The target is a bacterial protein containing a stress-responsive alpha-beta barrel domain. The site considered here is a largely helical patch of its surface, and the binder is an antibody Fv. Nothing was measured in a laboratory: the structures are predicted, and each effect is judged by how a model rates the interface.

Target sequence: MIKHIVFFKLKEPTAENIERTVQVLRDMEGKIPMLRSIEAGADVIRSERSYDLALIVEVDSLEDLQAYAVHPVHQEVIRYINTVKDHTLSVDFEV

Starting design: VH: QVQLQESGPGLVKPSQTLSLTCSFSGFLFNNPLVPLGWIRQPSGKGLEWLAYIHYFDHKDYNPSLKSRLTISKDTSKNQVSLKITSVTAADTAVYFCARGKRGSFDYWGQGTLVTVSS VL: DIQMTQSTSSLSASVGDRVTITCRASQRIEVFLAWYQQKPGKAVKLLIYYASNLHSGVPSRFSGSGSGTDYTLTISSLQQEDFATYFCQQGFDSTLTFGQGTKLEIK

Folding the sequences together gives this model.
Amino acid sequence: MIKHIVFFKLKEPTAENIERTVQVLRDMEGKIPMLRSIEAGADVIRSERSYDLALIVEVDSLEDLQAYAVHPVHQEVIRYINTVKDHTLSVDFEV
Amino acid sequence: QVQLQESGPGLVKPSQTLSLTCSFSGFLFNNPLVPLGWIRQPSGKGLEWLAYIHYFDHKDYNPSLKSRLTISKDTSKNQVSLKITSVTAADTAVYFCARGKRGSFDYWGQGTLVTVSS
Amino acid sequence: DIQMTQSTSSLSASVGDRVTITCRASQRIEVFLAWYQQKPGKAVKLLIYYASNLHSGVPSRFSGSGSGTDYTLTISSLQQEDFATYFCQQGFDSTLTFGQGTKLEIK
Repeated sequence: MIKHIVFFKLKEPTAENIERTVQVLRDMEGKIPMLRSIEAGADVIRSERSYDLALIVEVDSLEDLQAYAVHPVHQEVIRYINTVKDHTLSVDFEV
Repeated sequence: QVQLQESGPGLVKPSQTLSLTCSFSGFLFNNPLVPLGWIRQPSGKGLEWLAYIHYFDHKDYNPSLKSRLTISKDTSKNQVSLKITSVTAADTAVYFCARGKRGSFDYWGQGTLVTVSS
Repeated sequence: DIQMTQSTSSLSASVGDRVTITCRASQRIEVFLAWYQQKPGKAVKLLIYYASNLHSGVPSRFSGSGSGTDYTLTISSLQQEDFATYFCQQGFDSTLTFGQGTKLEIK
């Protein structure tokens, strides 16, 4: 089982922009067969070191992570993310 | 049932501003993954993407024309507009409005011819 | 900008022929390749999205293939209504670009 975690900073981190982005991420649920779970949420602390929102997904294997990465639903979300993100960070680990 | 209809001035004099309007129907403009855009085609030539706009007001412009382009929307009228400043004969073309989806344009208007002539 | 090249500007073929039109990107664009058909006096029509997916209502004789930088549109058995100009377009980045077009003419 692989857990894939992504932190996002937006170009314009308004409450509206953060909420829309979280919803675009959440809307992948049920549309990508290899995706075991998906969680997304806005940062609630809003400190200087905080990112704006995060995504956590689980897949069965590194092969499934690659299949997720190239899945058309995920690719369409990445096109949206590229319109709003400043930068992202990610960590991938086994569970 | 998705429809897009361009309207424009037909004829514009050099150095003036060209204004175009796209009226759309058959879908809601509220999907963050579905922008609206403008493409043009000079006579006998290829297609050139100009701009697109998302319902949340994010805009992208063709970099070679960006300083002269302004895209805007009026969601209450189901309209998207494009302005091109300081026009020359090189701006003579058929102008298309189109709906973006999946990195492509899935529905196009019929186009409107704009001629720049003194 | 990502440049899209259709090396053949004009192609002649007969009804019933298998026709292949090619498109090359100046860098890798993955699945973000679309094909369009344009006839004089008609609206531009999307044929293929994501390199190989048939748009709704497009006849099954059309197919797309390719990945990375090299892409093809194939018409398995050419019909009279297929004589038109065909454009490829990349949607990989925020700057969308089209190929120059390939005019398919009756032989």

Binder residues carry the prefix H: (heavy chain) or L: (light chain) and are numbered sequentially along each chain; target residues have no prefix. Initially, H:P32, H:L33, H:Y55 and H:F56 together cover R20, V24, E76 and Y80, while H:H58 hydrogen-bonds to the backbone of T83. The light chain meets P72, Q75 and R79. Each variant is made from and compared with the reference, the best design so far, and its mutations are kept only if it scores higher.

H:G103N + L:G91A is strongly disfavored by the calculation. In the reference, H:G103 in CDR-H3 grazes R79, and the backbone of L:G91 in CDR-L3 hydrogen-bonds to it. The variant cannot be placed reliably on the target. Added side chains may crowd the arginine or distort a loop, though either mutation could be responsible.

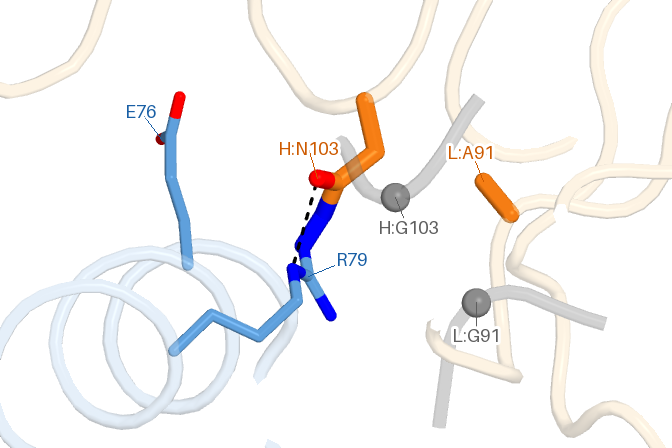
H:G103N + L:G91A is shown with E76 and R79, with old side chains in gray, new ones in orange and target residues in blue. Each close-up shows one of several predicted models, with close polar atoms joined by dashes; a bond that most other predictions lack is treated as absent in the text.

With H:L33K, computed binding goes down sharply. This CDR-H1 leucine rests against E76 and Y80, and with lysine no dependable binding mode emerges. Despite the nearby glutamate, the position seems to need nonpolar packing more than a complementary charge.

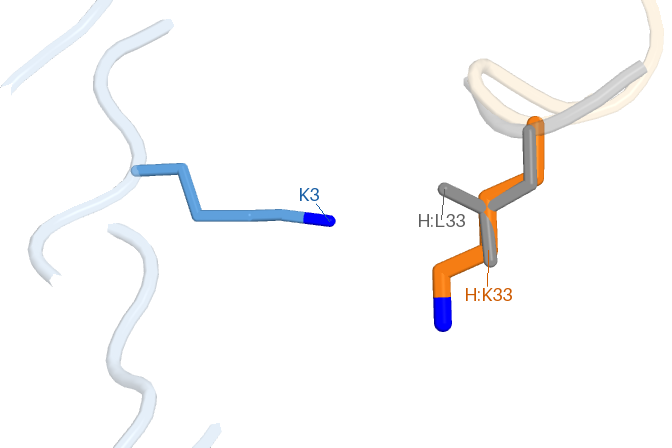
H:L33K is shown with target K3, the old binder superimposed on the new pose.

H:F56E scores far below the reference. The CDR-H2 phenylalanine lies against R20 and Y80, whereas glutamate leaves the pose uncertain. A possible salt bridge to the arginine apparently cannot replace a broad aromatic surface.

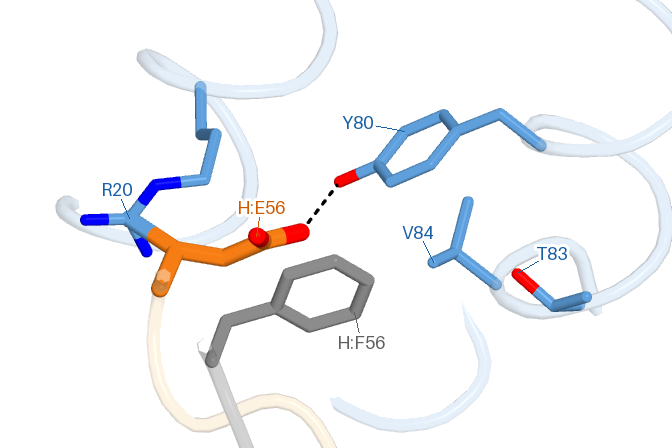
H:F56E is shown with R20, Y80, T83 and V84.

H:H54Y + L:F32M makes the modelled interaction much stronger and becomes the reference. In CDR-H2, tyrosine packs against T83, which histidine only brushed. In CDR-L1, methionine keeps the contact with Q75 and exchanges R79 for P72, while nearby L:E30 gains V70. The longer ring and the more flexible chain may both fit better, but their contributions cannot be separated.

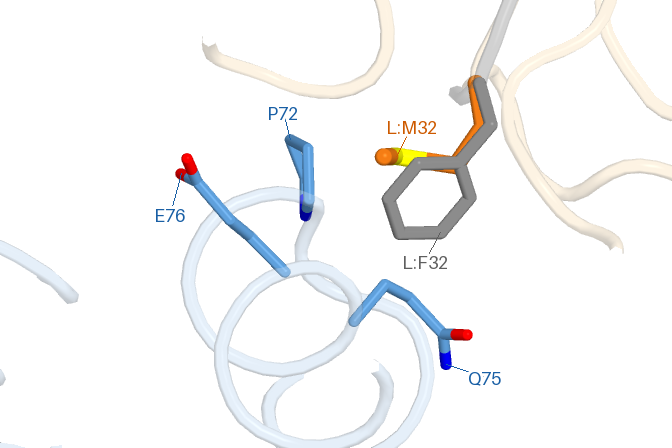
L:F32M is shown with P72, Q75 and E76, the old binder superimposed on the new pose.

The calculation heavily disfavors H:Y55Q + H:K101Y. H:Y55 in CDR-H2 leans on R20, while H:K101 in CDR-H3 has no consistent target contact. The variant has no trustworthy pose to show whether removing one ring or adding another does the harm.

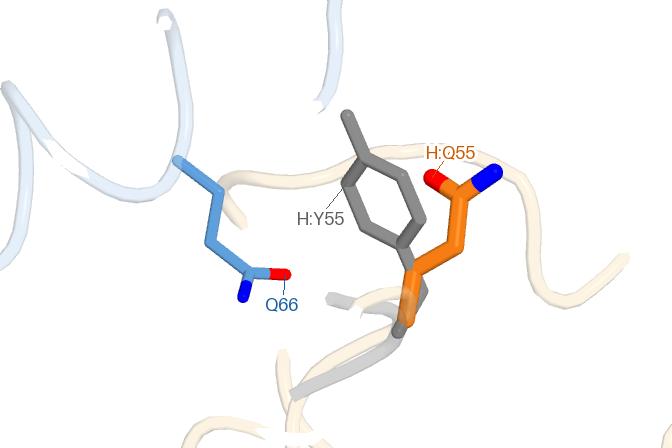
H:Y55Q is shown with target Q66, the old binder superimposed on the new pose.

Computed binding falls steeply with H:P32M + L:F92Q. The CDR-H1 proline sits against R20, V24 and Y80, and the CDR-L3 phenylalanine lightly touches Q75 and R79. After mutation, the complex is no longer predicted with confidence. Losing the compact, rigid proline is a plausible cause, although it is not isolated.

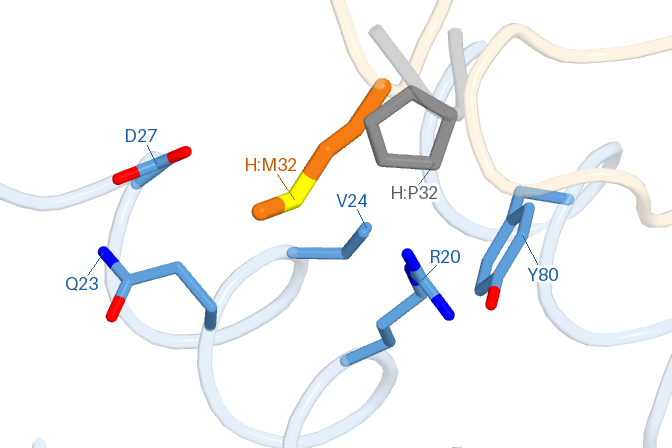
H:P32M is shown with R20, Q23, V24, D27 and Y80.

H:G100L scores above the reference and is carried forward. The CDR-H3 glycine makes no steady contact, whereas leucine just reaches R79, and H:Y52 gains a hydrogen bond to that arginine. The benefit may be partly indirect, with leucine filling space or steadying the loop.

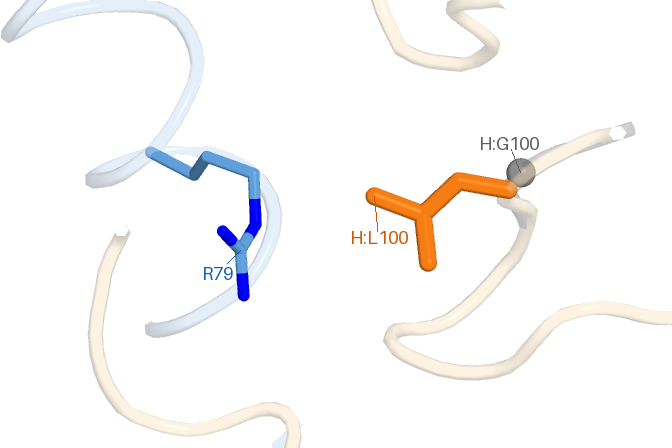
H:G100L is shown with R79.

Under H:L33D, the modelled interaction gets much weaker. The leucine's packing in CDR-H1 gives way to an unreliable pose. Since both charges fare badly here, the likely cost is burying a charged group where a hydrophobic one fits.

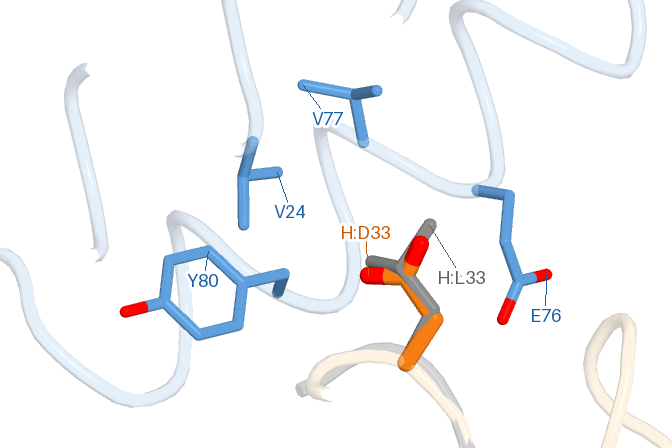
H:L33D is shown with V24, E76, V77 and Y80.

Computed binding goes up with H:H58G + L:M32E, which becomes the reference. Glycine in CDR-H2 gives up most of the histidine's contact with T83, and glutamate in CDR-L1 keeps P72 but releases Q75. Nearby, H:Y54 gains a hydrogen bond to the Y80 backbone, H:L33 shifts from Y80 to V77, H:Y52 trades its hydrogen bond to R79 for packing, and L:V31 loosens from P72. The gain may reflect this general resettling and cannot be assigned to either mutation.

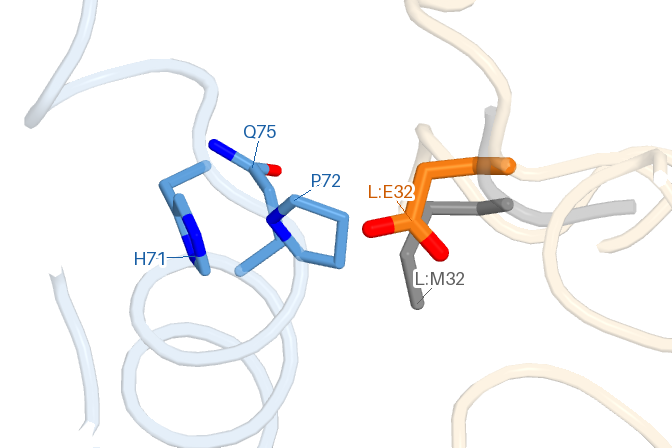
L:M32E is shown with target H71, P72 and Q75.

H:Y54G is disfavored by a wide margin. The tyrosine packs against Y80 and T83 besides making its hydrogen bond, and without it the model finds no convincing arrangement. Glycine probably leaves a gap and may also loosen CDR-H2.

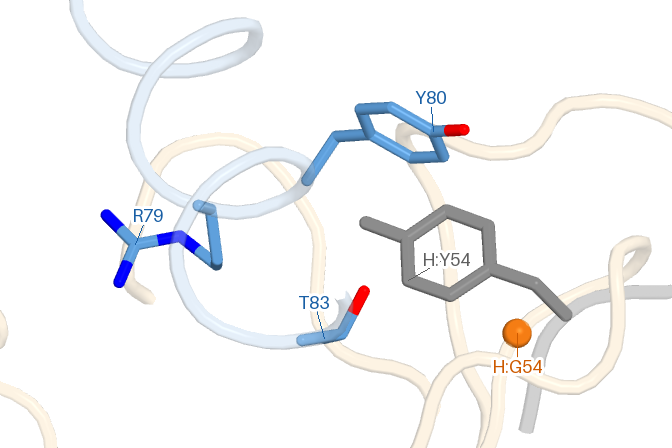
H:Y54G is shown with R79, Y80 and T83.

H:D60Y + L:Y50V scores far below the reference. Either residue at H:60 in CDR-H2 only skims T83, and valine in CDR-L2 still meets P72. H:L100 loses the packing it now has on R79, although H:L33 gains Y80 and L:F92 gains Q75. A ring may cover P72 better than valine, but the contacts do not explain so large a drop.

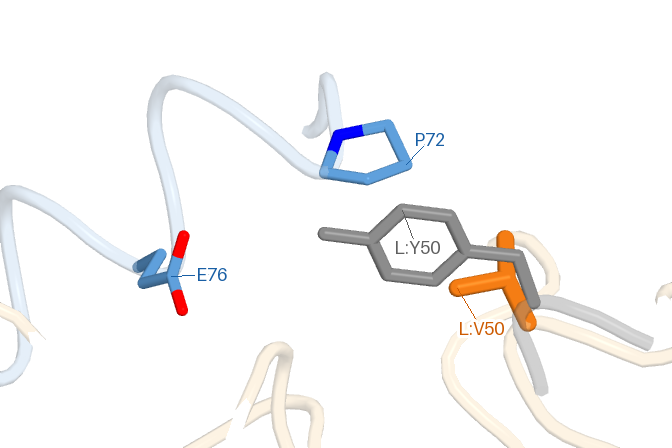
L:Y50V is shown with P72 and E76.

The modelled interaction weakens greatly with H:P32L + L:V31G. Leucine retains the proline's contacts with R20 and V24 but not Y80, and glycine in CDR-L1 gives up a marginal contact with P72. H:F56 also loses Y80 and V84, and L:E32 loses P72, though H:L33 regains Y80. As with methionine, replacing the proline may disturb its neighbors, but a second mutation again clouds the inference.

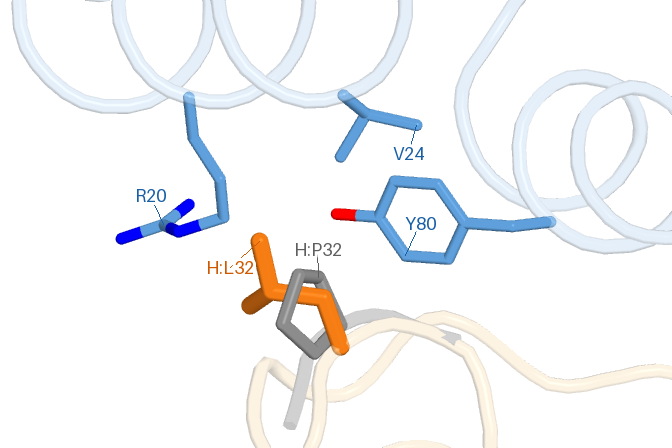
H:P32L is shown with R20, V24 and Y80.

For H:L33Q + L:Y50G, computed binding is much lower. Glutamine keeps E76 but meets V24 instead of V77, glycine abandons P72, and both H:Y52 and H:L100 lose their packing on R79. A polar group in a nonpolar niche and a missing ring could each contribute.

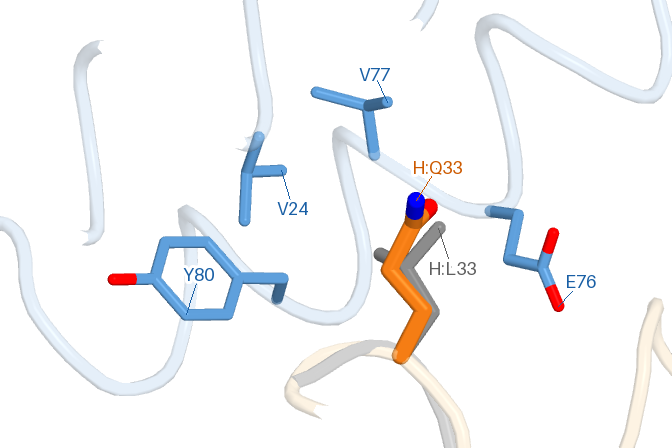
H:L33Q is shown with V24, E76, V77 and Y80.

H:Y52Q + H:K101H is disfavored by the calculation. Glutamine in CDR-H2 scarcely reaches R79, where tyrosine packed, while histidine, like lysine, only grazes E76. H:Y54 loses its packing and hydrogen bond with Y80, and H:L33 moves from V77 to Y80. New light-chain contacts with Q75 apparently do not compensate, and the H:Y52 ring may help to position its neighbors.

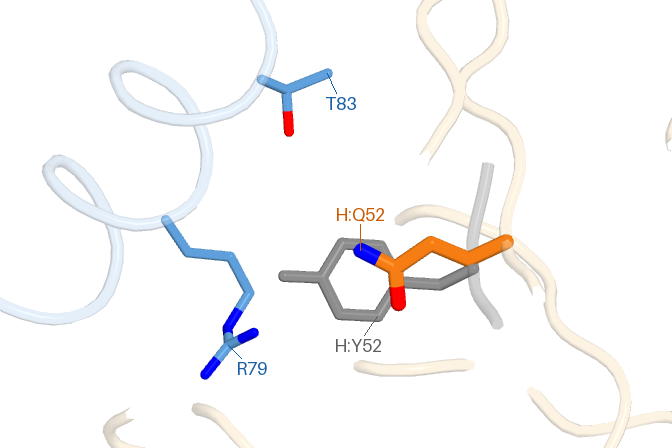
H:Y52Q is shown with R79 and T83.

H:Y54F + L:E32M leaves computed binding essentially unchanged, so the reference stands. Phenylalanine keeps T83 but loses the hydrogen bond and packing with Y80, and H:L33 slips from E76 and V77. Methionine holds P72 and, along with L:F92, gains Q75. The ring at H:54 seems more important than its hydroxyl, unless the mutations offset each other.

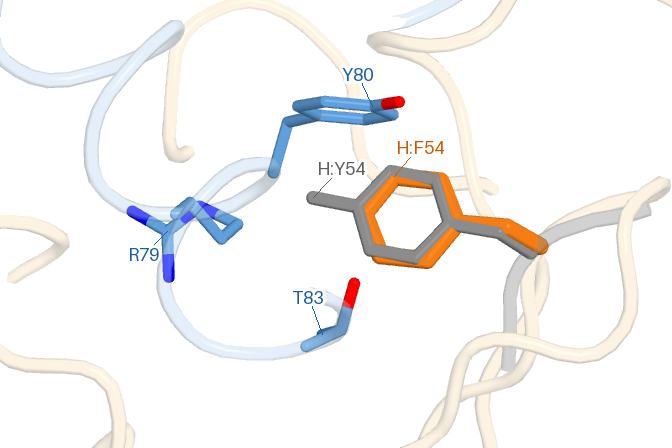
H:Y54F is shown with R79, Y80 and T83.

With H:K59G + L:E32D, the modelled interaction gets weaker. In CDR-H2, the glycine backbone hydrogen-bonds to T83, which lysine hardly touched, and H:L33 gains Y80. Aspartate, however, leaves P72 and only brushes R79. Its shorter reach, or added flexibility from glycine, may outweigh the new bond.

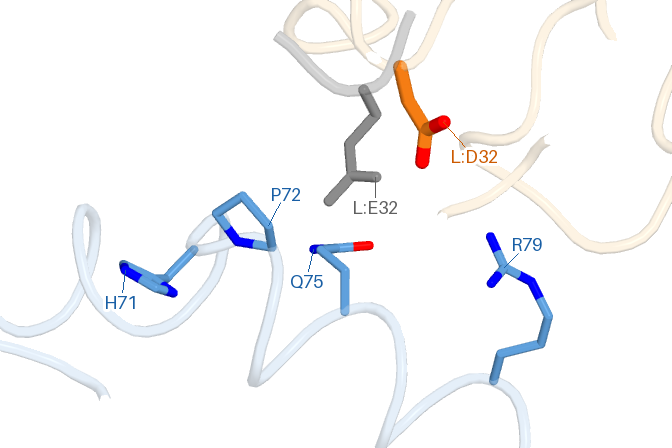
L:E32D is shown with target H71, P72, Q75 and R79.

The calculation strongly disfavors H:L33F + L:Y50F. H:F33 keeps E76 but exchanges V77 for V24, while L:F50 stays on P72. H:P32 loses R20, and H:L100 loses R79. The bulkier residue at H:33 may displace the heavy-chain loops, although a role for the lost L:Y50 hydroxyl cannot be excluded.

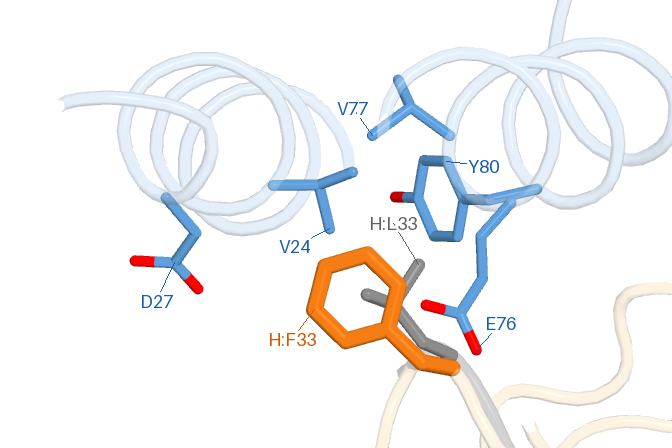
H:L33F is shown with V24, D27, E76, V77 and Y80.

The best design overall is the start with H:H54Y + H:H58G + H:G100L + L:F32E. It scores far above the starting design, and its interface is predicted with confidence.

Final design: VH: QVQLQESGPGLVKPSQTLSLTCSFSGFLFNNPLVPLGWIRQPSGKGLEWLAYIYYFDGKDYNPSLKSRLTISKDTSKNQVSLKITSVTAADTAVYFCARLKRGSFDYWGQGTLVTVSS VL: DIQMTQSTSSLSASVGDRVTITCRASQRIEVELAWYQQKPGKAVKLLIYYASNLHSGVPSRFSGSGSGTDYTLTISSLQQEDFATYFCQQGFDSTLTFGQGTKLEIK

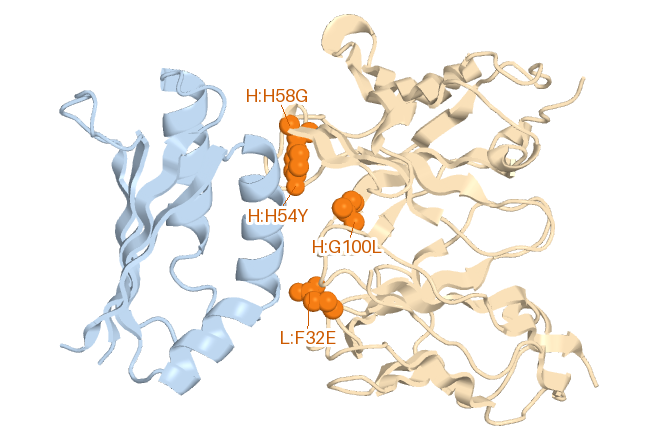
The whole final complex is shown with the target in pale blue, the binder in pale orange and the side chains that differ from the start as orange spheres.

The predictions favor a binder that covers R20, V24, E76, V77, Y80, T83 and V84 with nonpolar and aromatic heavy-chain residues. Single mutations support leucine at H:33 and aromatic rings at H:54 and H:56, and paired mutations suggest keeping proline at H:32. Around R79, the preferred arrangement has leucine at H:100 and, less certainly, tyrosine at H:52 and glycines at H:103 and L:91. At P72, again on paired evidence, it has tyrosine at L:50 and a long, flexible residue such as glutamate or methionine at L:32. The predictions argue against charge at H:33, glutamate at H:56 and removal of the H:54 ring, and probably against polarity or extra bulk at H:33. Even beside this target's charged residues, they favor well-fitted packing over simply adding an opposite charge.